Stepwise changes to a nanobody against an EthD domain protein

The target is a bacterial EthD domain-containing protein: MHKLMVFIRRPADPAEFEERWSHEFVPRAERMPGVRRVTLTRVTGGLPGSLDLHLVHEFYFDDADTLRAAMESPEGRQAGQALMAFASAEVTLTFAEHLEMDLDNTPGAG

The starting binder is a nanobody, numbered sequentially like the target: EVQLVESGGGVVQPGGSLRLSCVASRIPRGIFLMAWYRQTPGNQRDWLATILLDWYTNYADSVKGRFTVSRDNAKNTVYLQMNSLRPEDTALYYCRDDERGYWGQGTLVTVSS

Predicted structure:
Amino acid sequence: MHKLMVFIRRPADPAEFEERWSHEFVPRAERMPGVRRVTLTRVTGGLPGSLDLHLVHEFYFDDADTLRAAMESPEGRQAGQALMAFASAEVTLTFAEHLEMDLDNTPGAG
Amino acid sequence: EVQLVESGGGVVQPGGSLRLSCVASRIPRGIFLMAWYRQTPGNQRDWLATILLDWYTNYADSVKGRFTVSRDNAKNTVYLQMNSLRPEDTALYYCRDDERGYWGQGTLVTVSS
Repeated sequence: MHKLMVFIRRPADPAEFEERWSHEFVPRAERMPGVRRVTLTRVTGGLPGSLDLHLVHEFYFDDADTLRAAMESPEGRQAGQALMAFASAEVTLTFAEHLEMDLDNTPGAG
Repeated sequence: EVQLVESGGGVVQPGGSLRLSCVASRIPRGIFLMAWYRQTPGNQRDWLATILLDWYTNYADSVKGRFTVSRDNAKNTVYLQMNSLRPEDTALYYCRDDERGYWGQGTLVTVSS
């Protein structure tokens, strides 16, 4: 699978940020065509010296072409425009291939 | 094959402005993720600016506030507006299709008093 990763660095006012993010960005982003899964990671801490992340919001697609089509759609453009209107200083976008394995697939386990 | 042709380079005095263009051809589905880089002799190419679609832009700290990336979808063209130019901006400037990994041949910018 492929995914769009929205990295959000710590904003000056997290409560105000989350209000706009949840009302202006999320509803539009969830309507992008081809989205298979959405995950949200709230960062609770980290070691000093590098990334100061607040949220990682991820959108999953079947492949890179489906991801690109979603971002080019009216819904994707509206979501992106809304996000950059209040969060341009905090946001970095990354594209990634996502691989996962289910380790609970052992035959005969009692 | 994607082809990228930069233009608009030249000689300009410190404090001046230039607008670079990058015309893309043979691009299936149009331009998506484009970037500008520059290179001085003996150094690696330095990233300057990125544009994704028509709404996401990001800039290296060294050019933020002075350079602006933009695009014209109808012309498959990306622009770099360079203001308040300094002698250290002298370099060969490249556009790159960061989705597909293709480079242009570059356009030379010289900032000299």

Nothing here is measured in a lab, and every structure and outcome is a computed prediction.

The first step swaps the binder's glycine 30 to arginine and isoleucine 31 to valine, both in CDR1. Gly30 makes a backbone hydrogen bond to the target's Arg68, which Ile31 only grazes. As modeled, the pair appears to impair binding. Both contacts persist, but the binder's Arg29 loses its own backbone bond to Arg68, perhaps because added positive charge unsettles the loop.

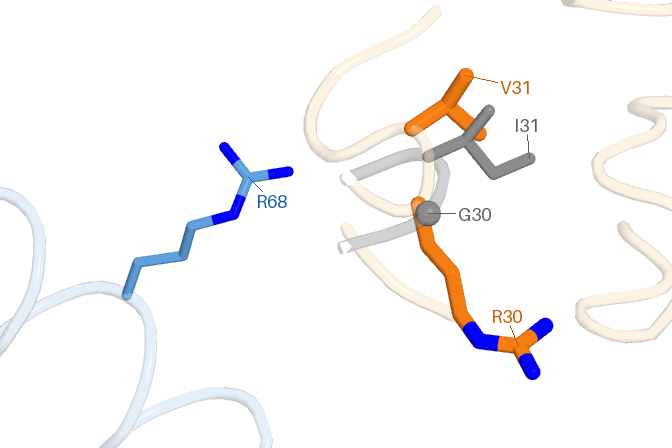
Glycine 30 to arginine and isoleucine 31 to valine near target Arg68, with old side chains gray, new ones orange and target residues blue. Each close-up shows one of several predicted models, with close polar atoms joined by dashes; the text counts only contacts that most of the models share.

Again from the start, the binder takes leucine 52 to valine, tyrosine 56 to phenylalanine and glutamate 99 to aspartate. On the target, Leu52 touches Met71 and Phe95, Tyr56 touches Met84 and Leu93, and Glu99 forms a salt bridge with Arg68. The predicted effect on binding is unfavorable. Asp99 keeps the bridge, but Val52 hardly reaches its partners, Phe56 trades Met84 for Thr92, and CDR1 loses its backbone bonds to Arg68. The smaller side chains may fill the interface less well.

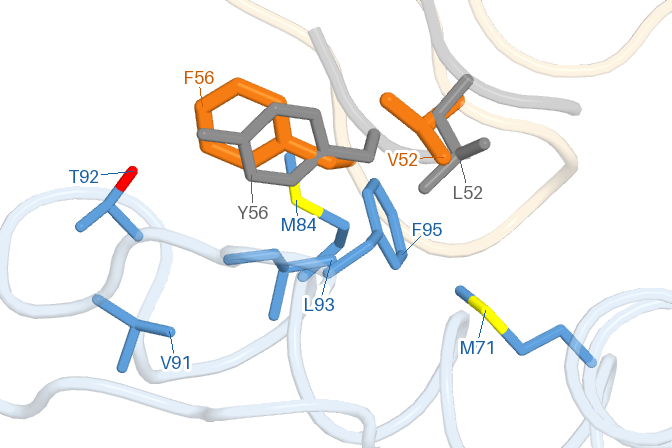
Tyrosine 56 to phenylalanine and leucine 52 to valine, with target Met71, Met84, Thr92, Leu93 and Phe95.

Next come leucine 33 to arginine, leucine 53 to tyrosine and glutamate 99 to lysine. Leu33 brushes the target's Phe95, Leu53 rests against its Met71 and Glu72, and Glu99 pairs with its Arg68. After these swaps, the binder is predicted to bind far more loosely. It cannot be placed reliably, though charge repulsion between Lys99 and Arg68 is one plausible cause.

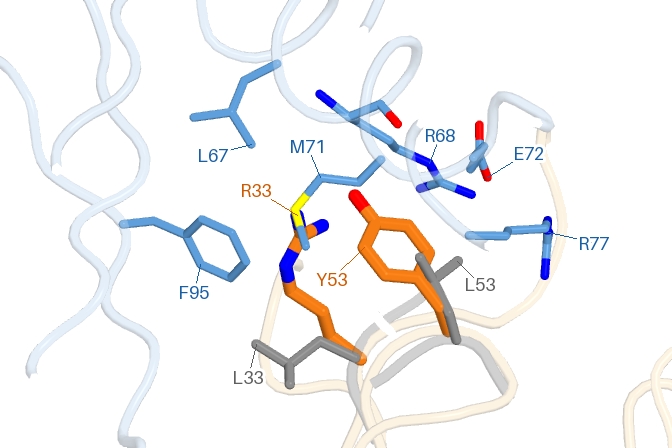
Leucine 53 to tyrosine and leucine 33 to arginine, laid onto the earlier pose near target Met71, Glu72 and Phe95.

The following step swaps phenylalanine 32 to asparagine and arginine 100 to proline. Phe32 lies against the target's Arg68, Met71, Glu72 and Phe95, while Arg100 sits near the like-charged Arg68. The modeled changes appear to impair binding severely. No dependable arrangement emerges. A small amide probably cannot replace the ring, and proline may distort CDR3.

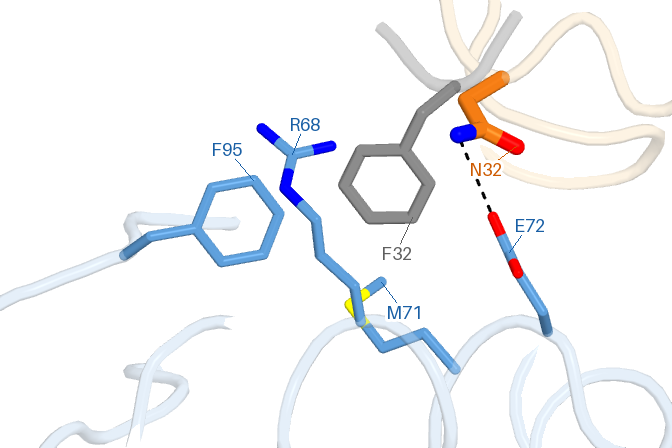
Phenylalanine 32 to asparagine, with target Arg68, Met71, Glu72 and Phe95.

The same two binder residues, with the same contacts, now change differently: phenylalanine 32 to tyrosine and arginine 100 to aspartate. The computed call on binding is favorable, and this becomes the running best. Tyr32 keeps only the target's Arg68 and Glu72, and Asp100 has no lasting partner. Relief of repulsion near Arg68 could explain the gain, although neither swap is tested alone.

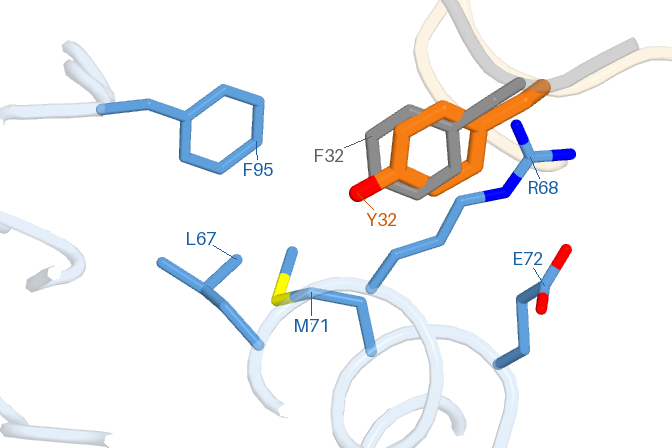
Phenylalanine 32 to tyrosine, with target Arg68, Met71, Glu72 and Phe95.

On this new background come glycine 30 to aspartate, tyrosine 32 to alanine and aspartate 54 to asparagine. Gly30 now skims the target's Arg68, Tyr32 meets its Arg68 and Glu72, and Asp54 forms a salt bridge with its Arg77. The binder is then expected to bind much more loosely. Its position becomes uncertain, plausibly because a ring and a charge pair disappear together.

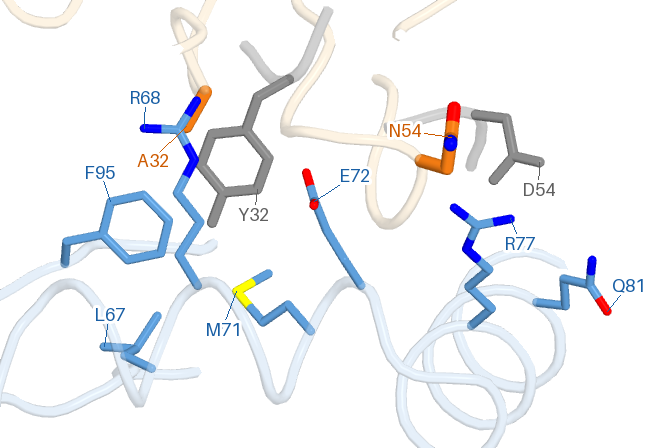
Tyrosine 32 to alanine and aspartate 54 to asparagine, with target Arg68, Glu72 and Arg77.

Another step swaps arginine 29 to lysine and tryptophan 55 to isoleucine. Arg29 bridges to the target's Asp65 and bonds through the backbone to its Arg68, despite their like charges. Trp55 spans the target's Met71, Gly80, Gln81, Met84 and Leu93. As modeled, binding appears essentially unaffected, so neither swap is kept. Lys29 preserves the bridge and bond. Ile55 settles against Arg77, Gly80 and Gln81, while the binder's Tyr56 gains Met71 and Gly80 but loses a hydrogen bond to the Leu93 backbone. Gains and losses seem to cancel.

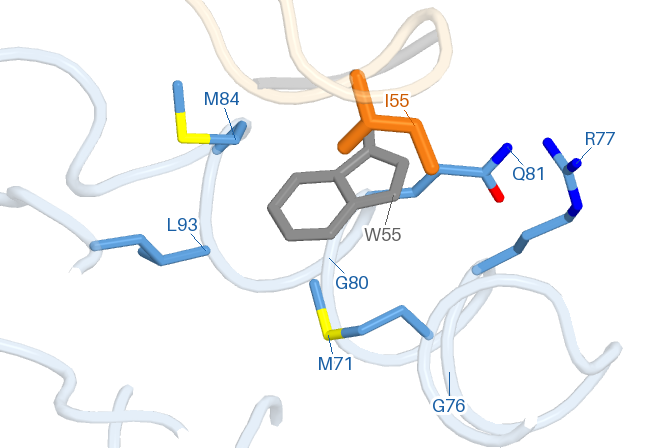
Tryptophan 55 to isoleucine, with target Met71, Arg77, Gly80, Gln81 and Met84.

Within CDR2, the binder next takes leucine 52 to glycine, leucine 53 to phenylalanine and aspartate 54 to glutamate. On the target, Leu52 meets Phe95, Leu53 meets Met71 and Glu72, and Asp54 pairs with Arg77. The prediction for binding is unfavorable. Gly52 loses touch, Phe53 trades Glu72 for Phe95, and Glu54 only grazes Arg77. Keeping the charge may not suffice when a longer side chain changes the geometry.

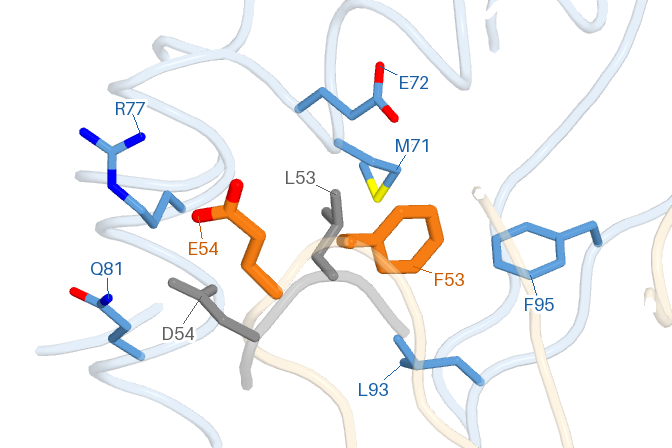
Leucine 53 to phenylalanine and aspartate 54 to glutamate, with target Met71, Glu72, Arg77 and Phe95.

Then come tyrosine 32 to phenylalanine, tryptophan 55 to isoleucine and glutamate 99 to tryptophan. Tyr32 touches the target's Arg68 and Glu72, Trp55 covers its patch around Met71 and Met84, and Glu99 now hardly reaches its Arg68. With these swaps the binder is predicted to bind more tightly, and all three enter the running best. Phe32 regains Met71, Ile55 and Tyr56 rearrange as before, and Trp99 lies against Ala64, Arg68 and Phe95. Since Ile55 was part of a neutral step, the broad new ring in CDR3 is an appealing explanation, though an unproven one.

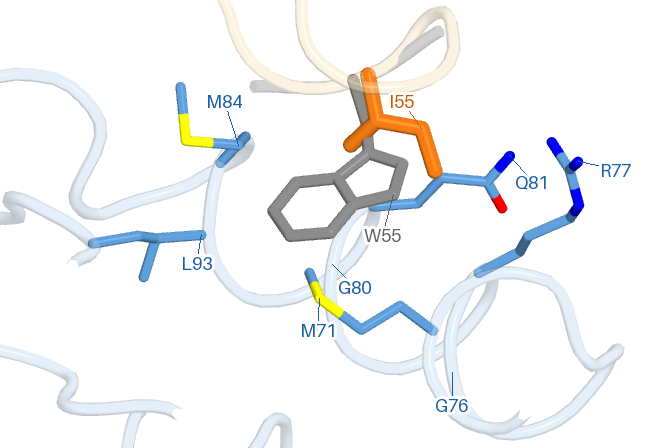
Tryptophan 55 to isoleucine, with target Met71, Arg77, Gly80, Gln81 and Met84.

From there, the swaps are arginine 29 to histidine, leucine 53 to isoleucine and tyrosine 56 to lysine. On the target, Arg29 now bridges to Asp65 and Glu72, Leu53 touches Met71 and Glu72, and Tyr56 covers Met71, Gly80, Met84 and Leu93. The modeled combination appears to weaken binding. Ile53 keeps its partners, but His29 loses the bridges and Lys56 retains only Met84. Histidine is mostly uncharged, and lysine probably suits this nonpolar patch poorly.

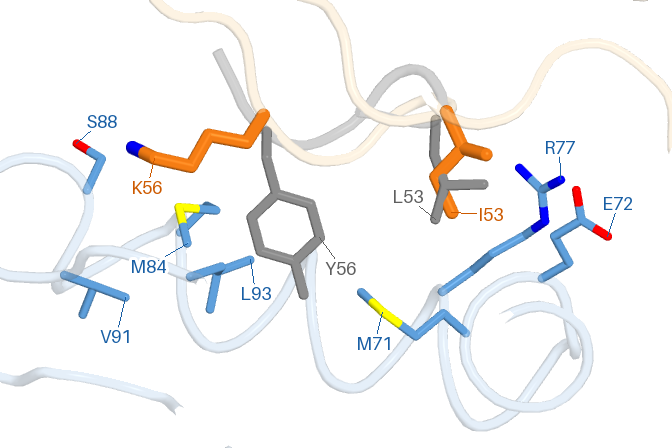
Tyrosine 56 to lysine and leucine 53 to isoleucine, with target Met71, Glu72, Met84 and Leu93.

The next step swaps phenylalanine 32 to leucine and leucine 53 to glycine. Both old residues touch the target's Met71 and Glu72, and Phe32 also meets its Arg68. The computed call is strongly unfavorable. Leu32 loses Met71, Gly53 makes no stable contact, and the binder's Tyr56 slips off Met71 and Gly80. Although Trp99 picks up Met71, the methionine seems to be left poorly covered.

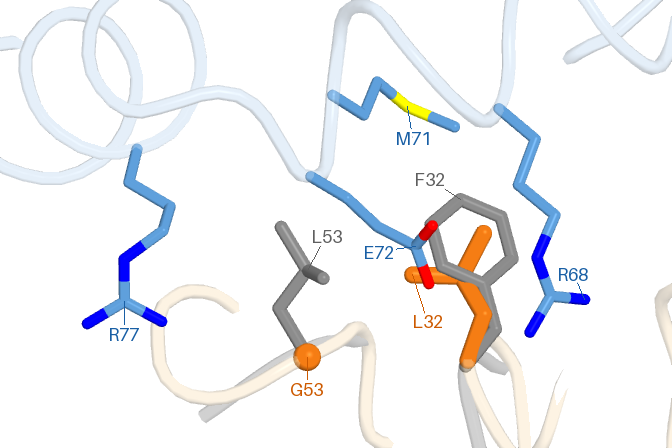
Phenylalanine 32 to leucine and leucine 53 to glycine, with target Arg68, Met71 and Glu72.

Now the binder takes phenylalanine 32 to alanine and isoleucine 55 to valine. Phe32 sits against the target's Arg68, Met71 and Glu72, and Ile55 against its Arg77, Gly80 and Gln81. Afterward the binder is expected to bind far more loosely. The model finds no trustworthy placement, perhaps because both loops lose nonpolar bulk.

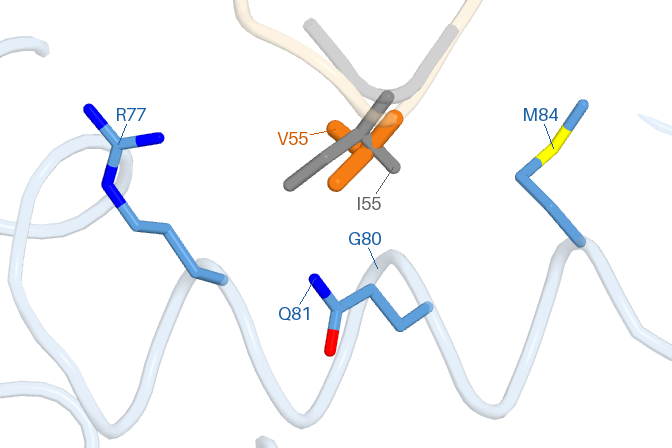
Isoleucine 55 to valine, with target Arg77, Gly80, Gln81 and Met84.

A further step combines phenylalanine 32 to valine, leucine 52 to phenylalanine and tyrosine 56 to isoleucine. All three old residues touch the target's Met71, with Leu52 also reaching its Phe95 and Tyr56 its Met84 and Leu93. As modeled, binding appears greatly impaired. There is no reliable complex to inspect, but staying hydrophobic seems insufficient when the shapes change this much.

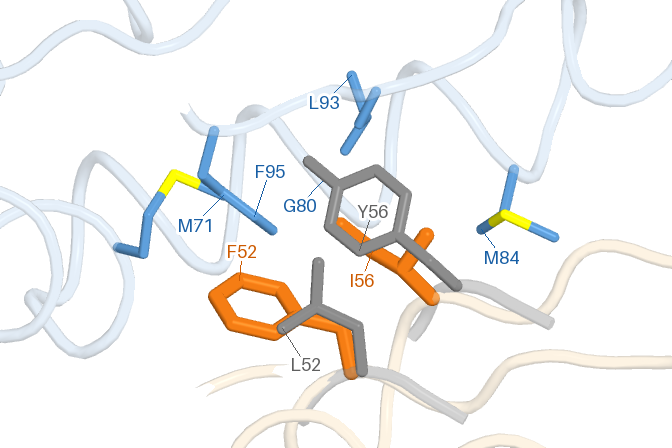
Tyrosine 56 to isoleucine and leucine 52 to phenylalanine, with target Met71, Met84, Leu93 and Phe95.

Back in CDR1, the swaps are glycine 30 to glutamate and phenylalanine 32 to tyrosine. Gly30 bonds through the backbone to the target's Arg68, and Phe32 touches its Arg68, Met71 and Glu72. The predicted effect is highly unfavorable. Both positions keep their contacts, but the binder's Arg29 loses its bond to Arg68 and its bridge to Glu72, and Leu52 leaves Met71. Tyr32 appeared in an earlier gain, so suspicion leans toward Glu30, which may restrict a loop that needs glycine's flexibility.

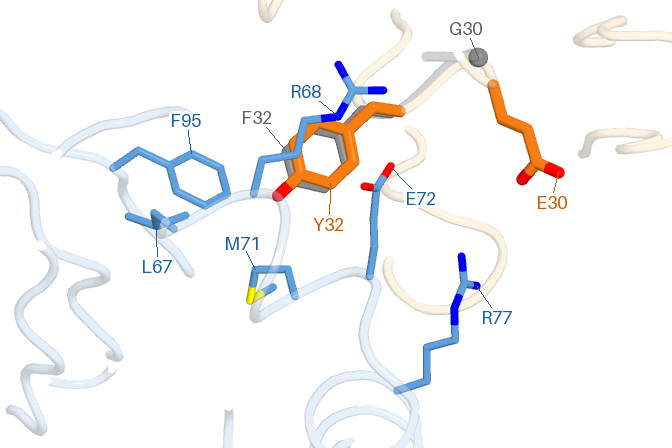
Phenylalanine 32 to tyrosine and glycine 30 to glutamate, with target Arg68, Met71 and Glu72.

Next are arginine 29 to lysine and leucine 52 to isoleucine. Arg29 bridges to the target's Asp65 and Glu72 while lying close to its Arg68, and Leu52 touches its Met71 and Phe95. After this pair, the binder is predicted to bind more tightly, making it the running best. Lys29 keeps the Asp65 bridge and the backbone bond to Arg68, giving up Glu72 but no longer crowding Arg68 with like charge. Ile52 meets Leu93 and Phe95, and the binder's Phe32 regains Phe95. Lys29 was earlier part of a neutral step, so a snugger fit of Ile52 against the target's strands may matter here.

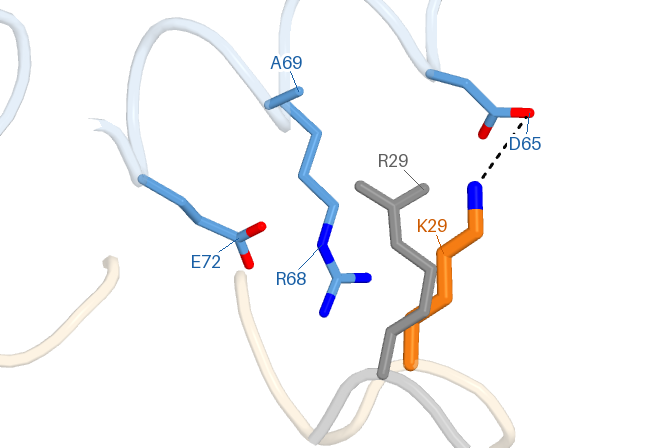
Arginine 29 to lysine, with target Asp65, Arg68 and Glu72.

That design then takes glycine 30 to tyrosine and isoleucine 55 to threonine. Gly30 makes its backbone bond to the target's Arg68, and Ile55 touches its Arg77, Gly80 and Gln81. The modeled swaps appear to impair binding sharply. Tyr30 hydrogen bonds to Glu72, but the binder's Lys29 loses both its links and Thr55 loses Arg77. The bulky ring may pull CDR1 out of position.

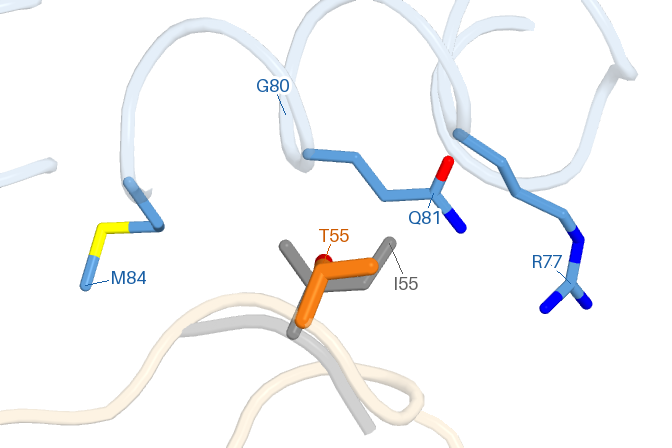
Isoleucine 55 to threonine, with target Arg77, Gly80 and Gln81.

Another step swaps isoleucine 55 to tyrosine and tyrosine 56 to aspartate. Together the old residues cover the target's Met71, Arg77, Gly80, Gln81, Met84 and Leu93. The computed call on binding is very unfavorable. Tyr55 keeps Gly80 and Gln81, while Asp56 touches only Met84. Since bulky tryptophan was tolerated at 55, the likelier problem is a short, charged residue facing nonpolar surface.

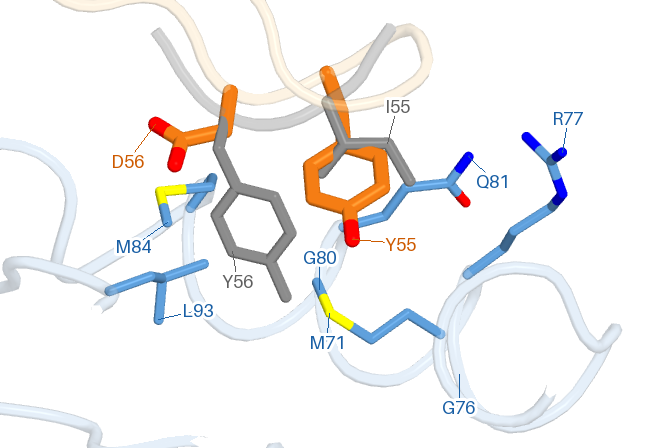
Isoleucine 55 to tyrosine and tyrosine 56 to aspartate, with target Met71, Gly80, Gln81, Met84 and Leu93.

Once more from the running best, the swaps are glycine 30 to alanine and isoleucine 55 to lysine. Gly30 bonds to the target's Arg68, and Ile55 rests against its Arg77, Gly80 and Gln81. This version is predicted to bind much more loosely. Its placement is unresolved, but Lys55 could repel Arg77, and even alanine may constrain CDR1.

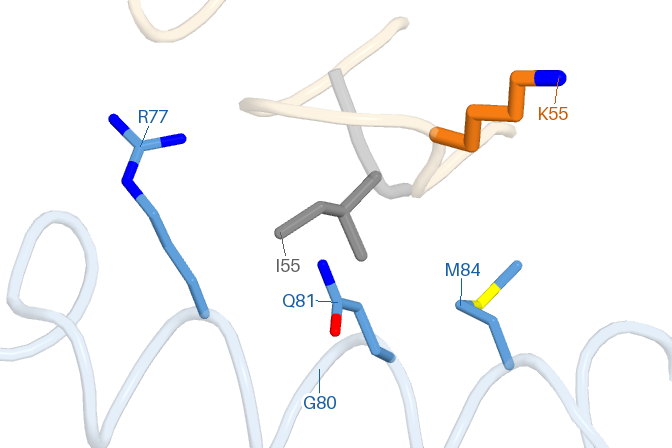
Isoleucine 55 to lysine, with target Arg77, Gly80 and Gln81.

The best design overall carries Lys29, Ile52, Ile55, Trp99 and Asp100, with Phe32 restored. Its interface is modeled with confidence, and it is predicted to bind far better than the start.

Its sequence is: EVQLVESGGGVVQPGGSLRLSCVASRIPKGIFLMAWYRQTPGNQRDWLATIILDIYTNYADSVKGRFTVSRDNAKNTVYLQMNSLRPEDTALYYCRDDWDGYWGQGTLVTVSS

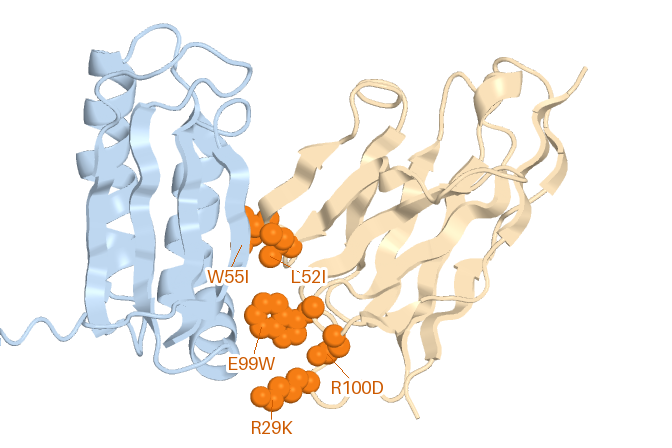
The whole final complex, with the target pale blue, the binder pale orange and side chains that differ from the start as orange spheres.

For this target, the predictions favor nonpolar cover of its Met71, Met84, Leu93 and Phe95, flanked by matched charges. On the binder, that means an aromatic ring at 32, isoleucine at 52 and 55, leucine at 53, tyrosine at 56, and tryptophan at 99 against the target's Arg68 and Phe95. At the edges, they favor Lys29 paired with the target's Asp65, Asp54 paired with its Arg77, and Gly30 bonding through the backbone to its Arg68.

They disfavor replacing Gly30, shrinking 32, 52 or 53, placing charges at 55 or 56, and adding positive charge near the target's Arg68. Because every step combines swaps, each single-position preference remains an inference.